Our target is a BspA family leucine-rich repeat surface protein from Vibrio, possibly just one domain of it. The site lies across its loops, where aromatic side chains and methionines sit alongside polar groups.

Target sequence: ISAWNMSNAQTVMNMFAGARKFNQNISAWNMSNVNHFGNMFQETLAFNQDISGWDMSSGQNFSGMFQNAYAFNQDISAWNVSSGIYFNNMFKAANAFNQDISSWDVAAAASWYDFNFASSLASENIPAKFR

We start from this 94-residue minibinder: KIKVKVYKDKDKNGKERVVIIINFGSPDVTLTIYTEDGKLTITLRDGDDVTTVTNELIKDPEKDEYLVIIDINGKITREREPKDDVKFILKFIN

In silico complex, binder last:
């Protein structure tokens, strides 16, 4: 189980980027030590597994995590993203996602350009800081 | 049932590297993570569908940041990242 953390879970950056058919159940993965989620599901066309139970509290970089993710629409409003610094493009062109994440604690965020640009994610559903 | 193997081998030039293989069970879905030619390579095999992502990190000569060249099945994008955001990838490559 601990081998899962890939050297203290330093990064899953680009892990499934471009994986158009990928939709395996990874809900049980231990993400509590991961700092960098950048582009993890970028351009995934089928991925829509329930990852709402992931511990995101160590996450610092979420840039592009669901950019061009065409199927993902799970309720991740309970994610603790309070350590997040980079949110750029996180839901850019995310064509299915429209869950209410307006309550996310994003006080530490330093950048969020194009956070929901060209996406299904409505402005009332994003944190006020990013509007 | 997800199974993970981690081991070391040598690349074509004899350089030691770490290889991580994640098998998602039945059917044949396998994620392989390794270094090759100084780049971090991630290959997902899902039946006949293969997705390969490479990450090449080029140090900015003047700033404490890196140009990250990302190749997804031949589609290349470029991002600039502070050193702290890619330090974990640097450790894996080096």

Every structure and change in binding here is a computational prediction, not an observation. Each step mutates the reference, our best binder so far.

## Step 1: Leu44→Tyr

Leu44, on the binder's fourth strand, rests against target Phe22. Tyrosine here is expected to enhance affinity, and becomes part of the reference. It keeps Phe22 and reaches target Phe16 and Ala19, so the larger ring probably covers this hydrophobic patch more fully.

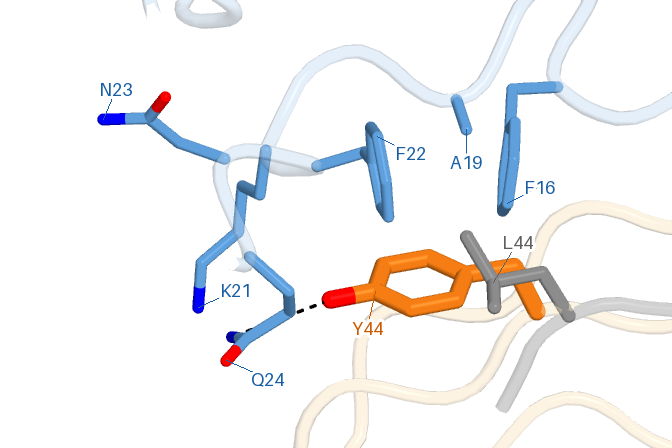
Leu44→Tyr near target Phe16, Ala19 and Phe22, with the old side chain gray, the new one orange and target residues blue. In every panel, a dashed line is a polar contact in that particular model; some don't hold up in repeat predictions, and the text doesn't count them.

## Step 2: Ile22→Leu

On the second strand, Ile22 touches target Trp29. Predicted affinity holds steady, so the reference stays. Leucine meets the same tryptophan, suggesting that either branching pattern serves.

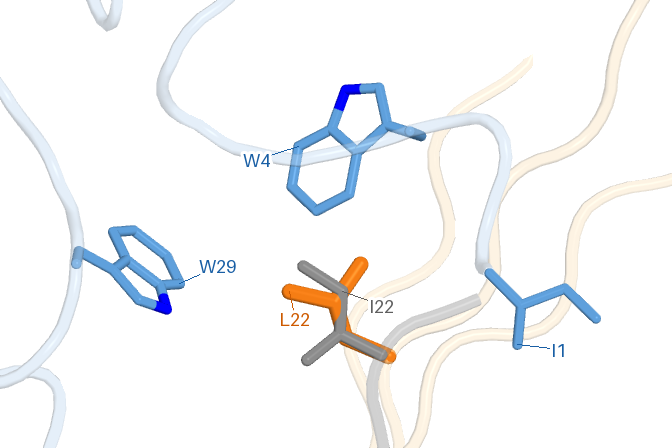
Ile22→Leu beside target Trp4 and Trp29.

## Step 3: Asp85→Phe + Phe88→Asp

In the binder's helix, Asp85 contacts target His36, and Phe88 contacts target Ala9 and Thr11. The exchange is expected to enhance affinity, and we keep both mutations. Phe85 spreads across target His36, Gln60, Asn61 and Tyr86, while Asp88 touches target Gln10 and hydrogen-bonds to Asn35. Each may suit its new surroundings better, but we cannot divide the credit.

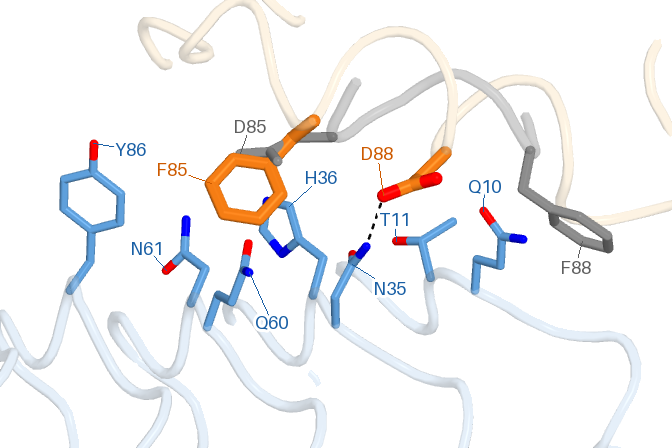
Asp85→Phe + Phe88→Asp with target Gln10, Asn35, His36 and Tyr86.

## Step 4: Val4→Thr + Ile72→Ala

Val4, on the first strand, lies against target Trp4; Ile72, on the sixth, grazes target Ala17. We expect this pair to reduce affinity sharply, and discard it. Neither replacement holds a contact, and the binder shifts. Lost hydrophobic surface at either position could be responsible.

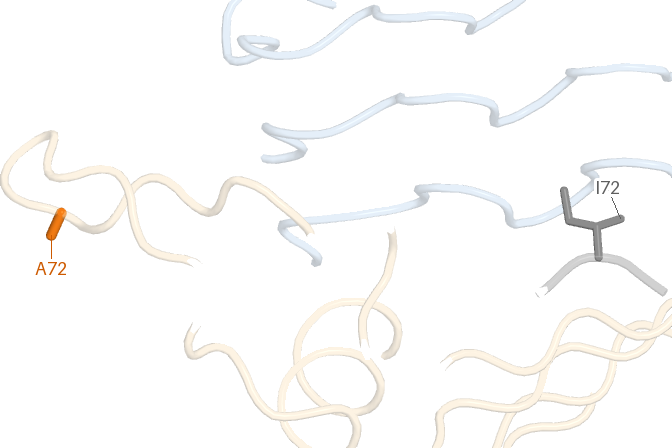
Ile72→Ala, with the old binder superimposed on the new pose.

## Step 5: Glu79→Asp

From the seventh strand, Glu79 hydrogen-bonds to target Asn39. Shortening it is expected to reduce affinity greatly, so glutamate stays. The binder moves, leaving Asp79 barely reaching target Gln10, and binder Val4 and Ile20 leave target Trp4. Perhaps the shorter side chain places its charge poorly.

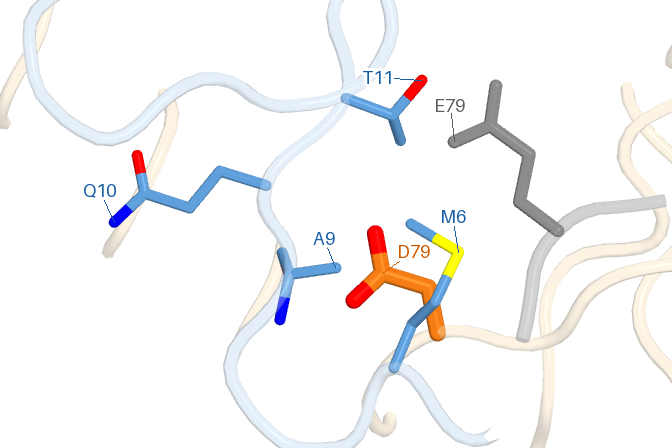
Glu79→Asp near target Gln10 and Thr11, with the old binder superimposed on the new pose.

## Step 6: Asp46→Asn + Phe92→Ile

Asp46, on the fourth strand, forms a salt bridge with target Lys21. Helix residue Phe92 contacts target Trp4, Ala9 and Met15. A large reduction in affinity is expected, and we keep neither. Asn46 touches the lysine without pairing charges, and in a shifted pose Ile92 meets target Trp29, Met31 and Val34. Losing either the charge or the ring might explain this.

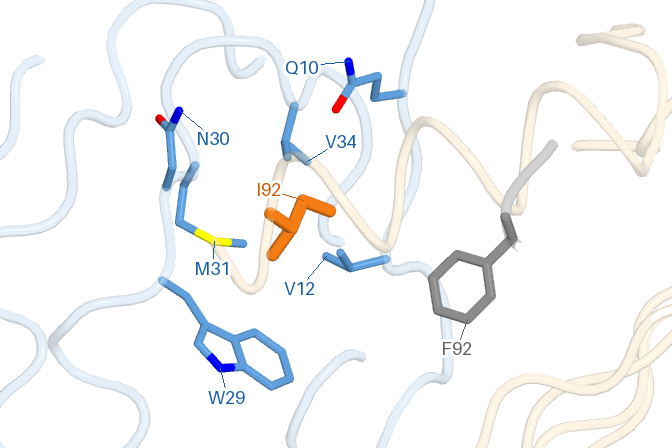
Phe92→Ile near target Trp29, Met31 and Val34, with the old binder superimposed on the new pose.

## Step 7: Glu79→Asn + Asp88→His

Glu79 bonds to target Asn39, while Asp88 bonds to target Asn35 and touches Gln10. Expected affinity is essentially unchanged, as is the reference. Asn79 only brushes Asn39, and His88 retains just Gln10. Both hydrogen bonds go, so losing the Asn39 bond seems insufficient to explain step 5.

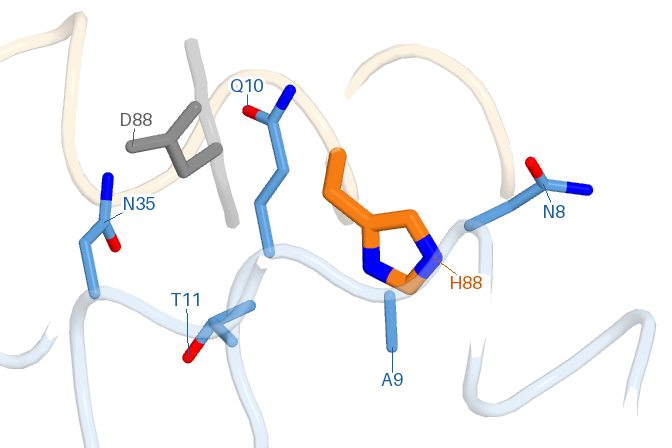
Asp88→His beside target Gln10 and Asn35.

## Step 8: Val4→Leu + Phe85→His

Val4 touches target Trp4, and Phe85 covers target His36, Gln60, Asn61 and Tyr86. The prediction shows no real change in affinity, so we pass. His85 keeps His36 and Tyr86 and hydrogen-bonds to Gln60; another flat ring apparently fits. Leu4 loses its contact, which tentatively points to Ile72→Ala as the trouble in step 4.

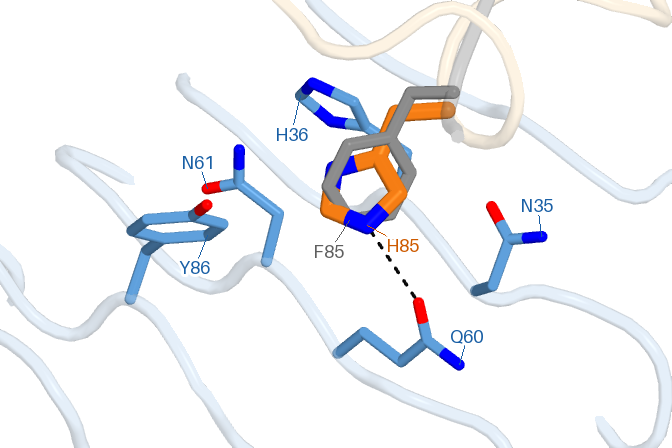
Phe85→His among target His36, Gln60 and Tyr86.

## Step 9: Ile42→Met

Ile42, on the fourth strand, meets target Met15. Methionine is expected to enhance affinity and joins the reference. Its partner is the same, so flexibility may allow a closer fit. Elsewhere, binder Asp88 gains a hydrogen bond to the backbone of target Gln10.

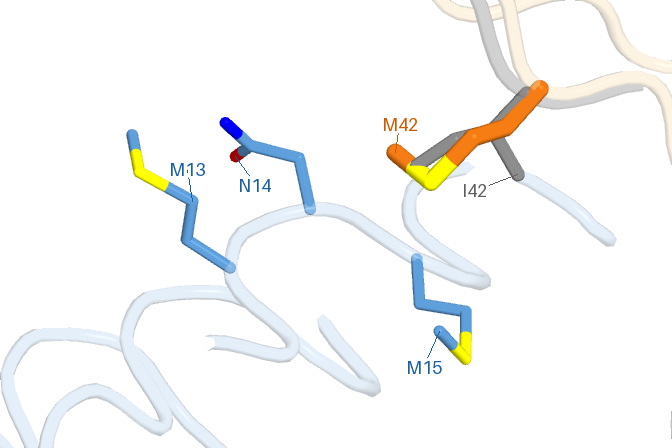
Ile42→Met beside target Met15.

## Step 10: Thr41→Val + Asp84→Lys

Thr41, on the fourth strand, has no stable target contact, and helix residue Asp84 skims target Asn35. Together the mutations are expected to enhance affinity, and both carry forward. Long Lys84 reaches target Gln60 with a hydrogen bond, a plausible benefit. Val41 makes no contact, though valine favors strands and could help indirectly.

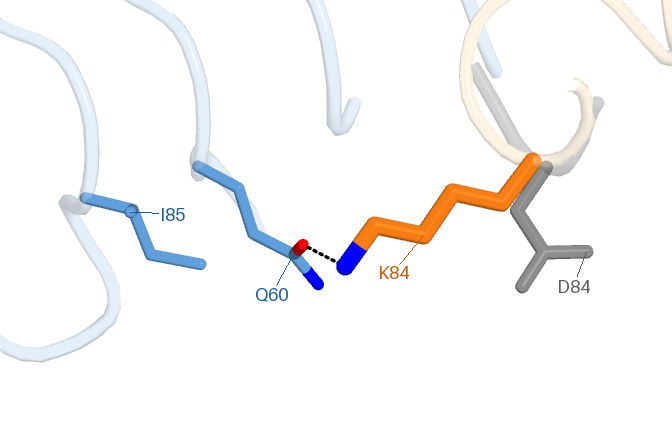
Asp84→Lys near target Gln60 and Ile85.

## Step 11: Ile72→Met + Asp88→Glu

Ile72 sits against target Ala17, and Asp88 now hydrogen-bonds to the backbone of target Gln10 and Thr11. This pair is expected to reduce affinity severely and is dropped. The pose changes, Met72 loses its contact, and Glu88 bonds only to Gln10. Either longer side chain may fit badly.

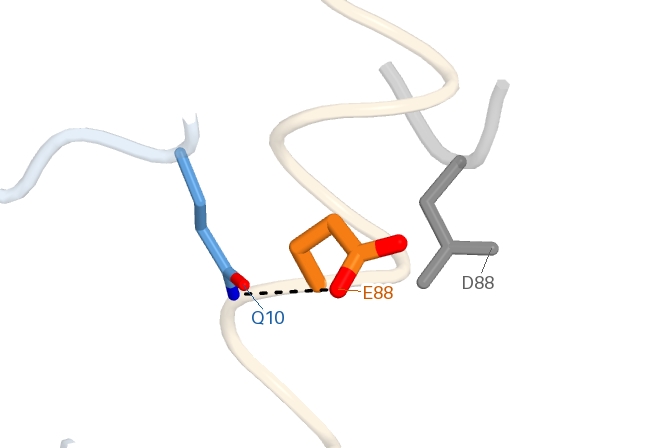
Asp88→Glu beside target Gln10, with the old binder superimposed on the new pose.

## Step 12: Val6→Tyr

Val6, on the first strand, has no lasting partner on the target. Tyrosine leaves expected affinity about level, and valine remains. Tyr6 does hydrogen-bond to the backbone of target Trp4, but that may merely replace a bond to water.

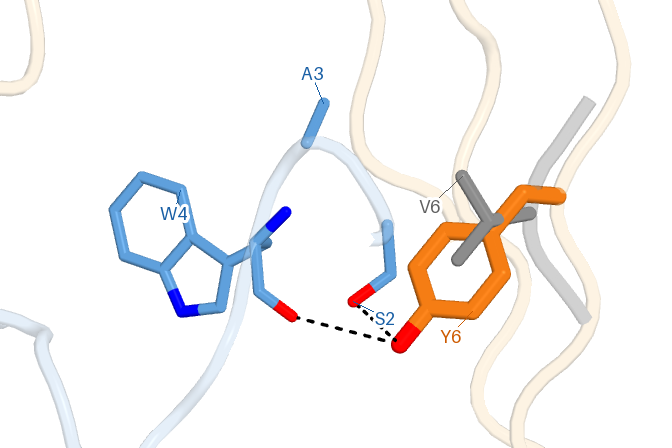
Val6→Tyr near target Ser2, Ala3 and Trp4.

## Step 13: Val29→Ser

On the third strand, Val29 leans on target Gln24. Serine is expected to reduce affinity heavily, so we keep valine. Ser29 hydrogen-bonds to Gln24, but binder Asp88 and Ile89 lose contacts. Nonpolar packing seems more valuable here, even against a polar partner.

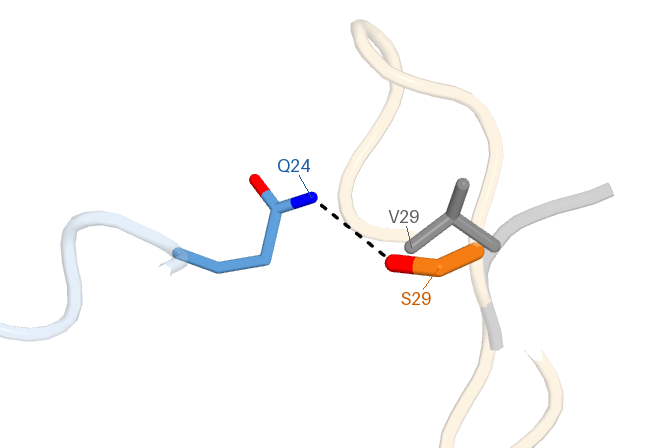
Val29→Ser beside target Gln24.

## Step 14: Thr51→Lys

Thr51, on the fifth strand, contacts target Gly18 and Ala19 and hydrogen-bonds to the Gly18 backbone. We expect a steep reduction in affinity and leave the reference alone. Lysine touches both residues but loses the bond, which probably needs a short donor like threonine.

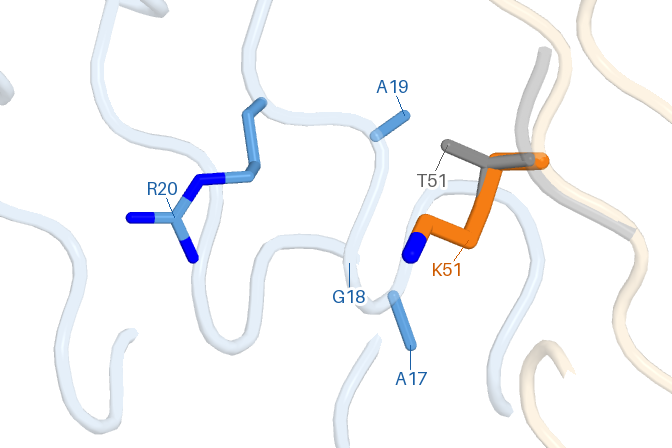
Thr51→Lys beside target Gly18, Ala19 and Arg20.

## Step 15: Val53→Thr + Asn55→Ile

Along the same strand, Val53 grazes target Asn14 and Ala17, and Asn55 hydrogen-bonds to that Asn14. No appreciable affinity change is expected, and neither is adopted. Both replacements barely reach the target, and binder Glu79 also loses its bond to target Asn39. These hydrogen bonds appear dispensable.

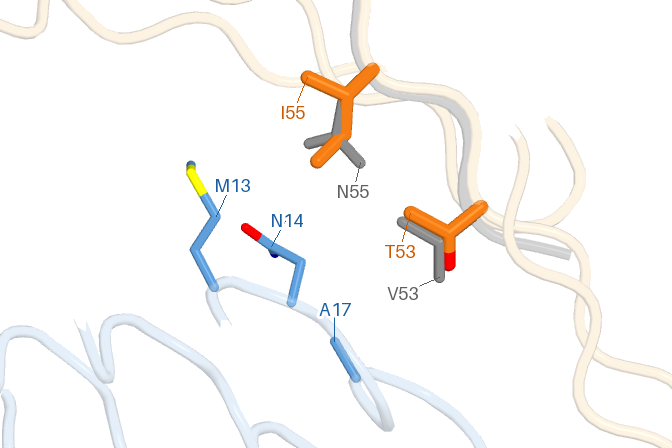
Val53→Thr + Asn55→Ile near target Met13, Asn14 and Ala17.

## Step 16: Phe24→Met + Asp88→Phe

Loop residue Phe24 nestles among target Phe16, Phe22, Gln24 and Trp29, while Asp88 holds the target backbone at Gln10 and Thr11. The combination is expected to reduce affinity markedly, and we set it aside. Met24 keeps the same neighbors without a ring; Phe88 touches more residues without hydrogen bonds. Either loss could matter.

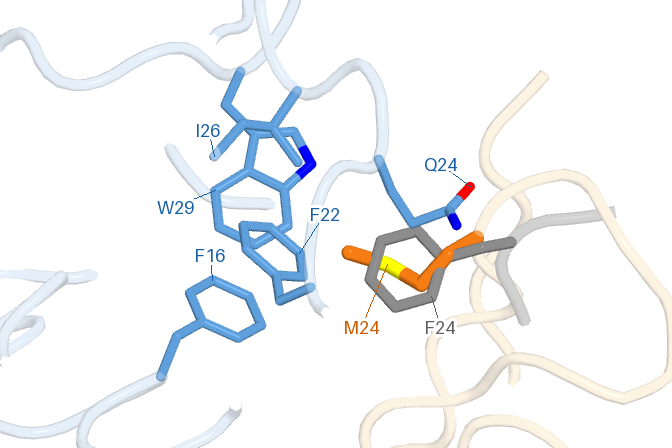
Phe24→Met among target Phe16, Phe22, Gln24 and Trp29.

## Step 17: Thr51→His

We return to Thr51 and its bond to the backbone of target Gly18. Histidine is expected to reduce affinity greatly, so threonine stays. His51 bonds to the backbone of target Ala17 instead, and the binder shifts. As with lysine, a larger residue seems unable to reproduce threonine's fit.

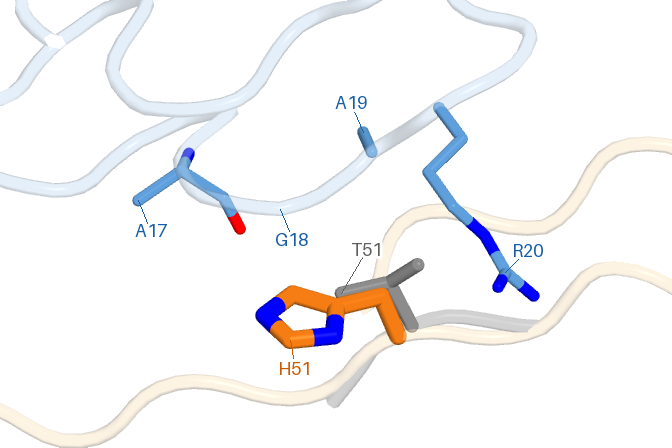
Thr51→His near target Ala17 and Gly18, with the old binder superimposed on the new pose.

## What this target wants

The best design comes from step 10 and carries Thr41→Val + Ile42→Met + Leu44→Tyr + Asp84→Lys + Asp85→Phe + Phe88→Asp. Its predicted affinity is far above the starting design's, with a confidently modelled interface.

Final sequence: KIKVKVYKDKDKNGKERVVIIINFGSPDVTLTIYTEDGKLVMTYRDGDDVTTVTNELIKDPEKDEYLVIIDINGKITREREPKKFVKDILKFIN

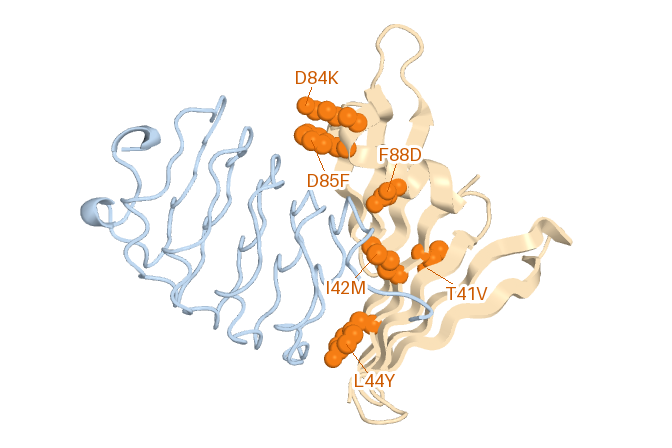
The final complex, with the target pale blue, the binder pale orange and mutated side chains as orange spheres.

The predictions favor broad hydrophobic coverage: binder Tyr44 and Phe24 against target Phe16 and Phe22, Met42 against target Met15, and an aliphatic residue at binder position 22 against target Trp29. Binder Val29 is best kept nonpolar.

On the binder's helix, they favor a ring at 85 over target His36 and Tyr86, Asp88 near the target backbone at Gln10 and Thr11, and Lys84 reaching target Gln60. That evidence comes from paired mutations, as does the case for keeping binder Phe24, Asp46, Ile72 and Phe92.

Finally, the predictions argue against enlarging binder Thr51, which fits closely at target Gly18, or shortening binder Glu79 to aspartate. They give little reason to chase extra hydrogen bonds, especially at the expense of good packing.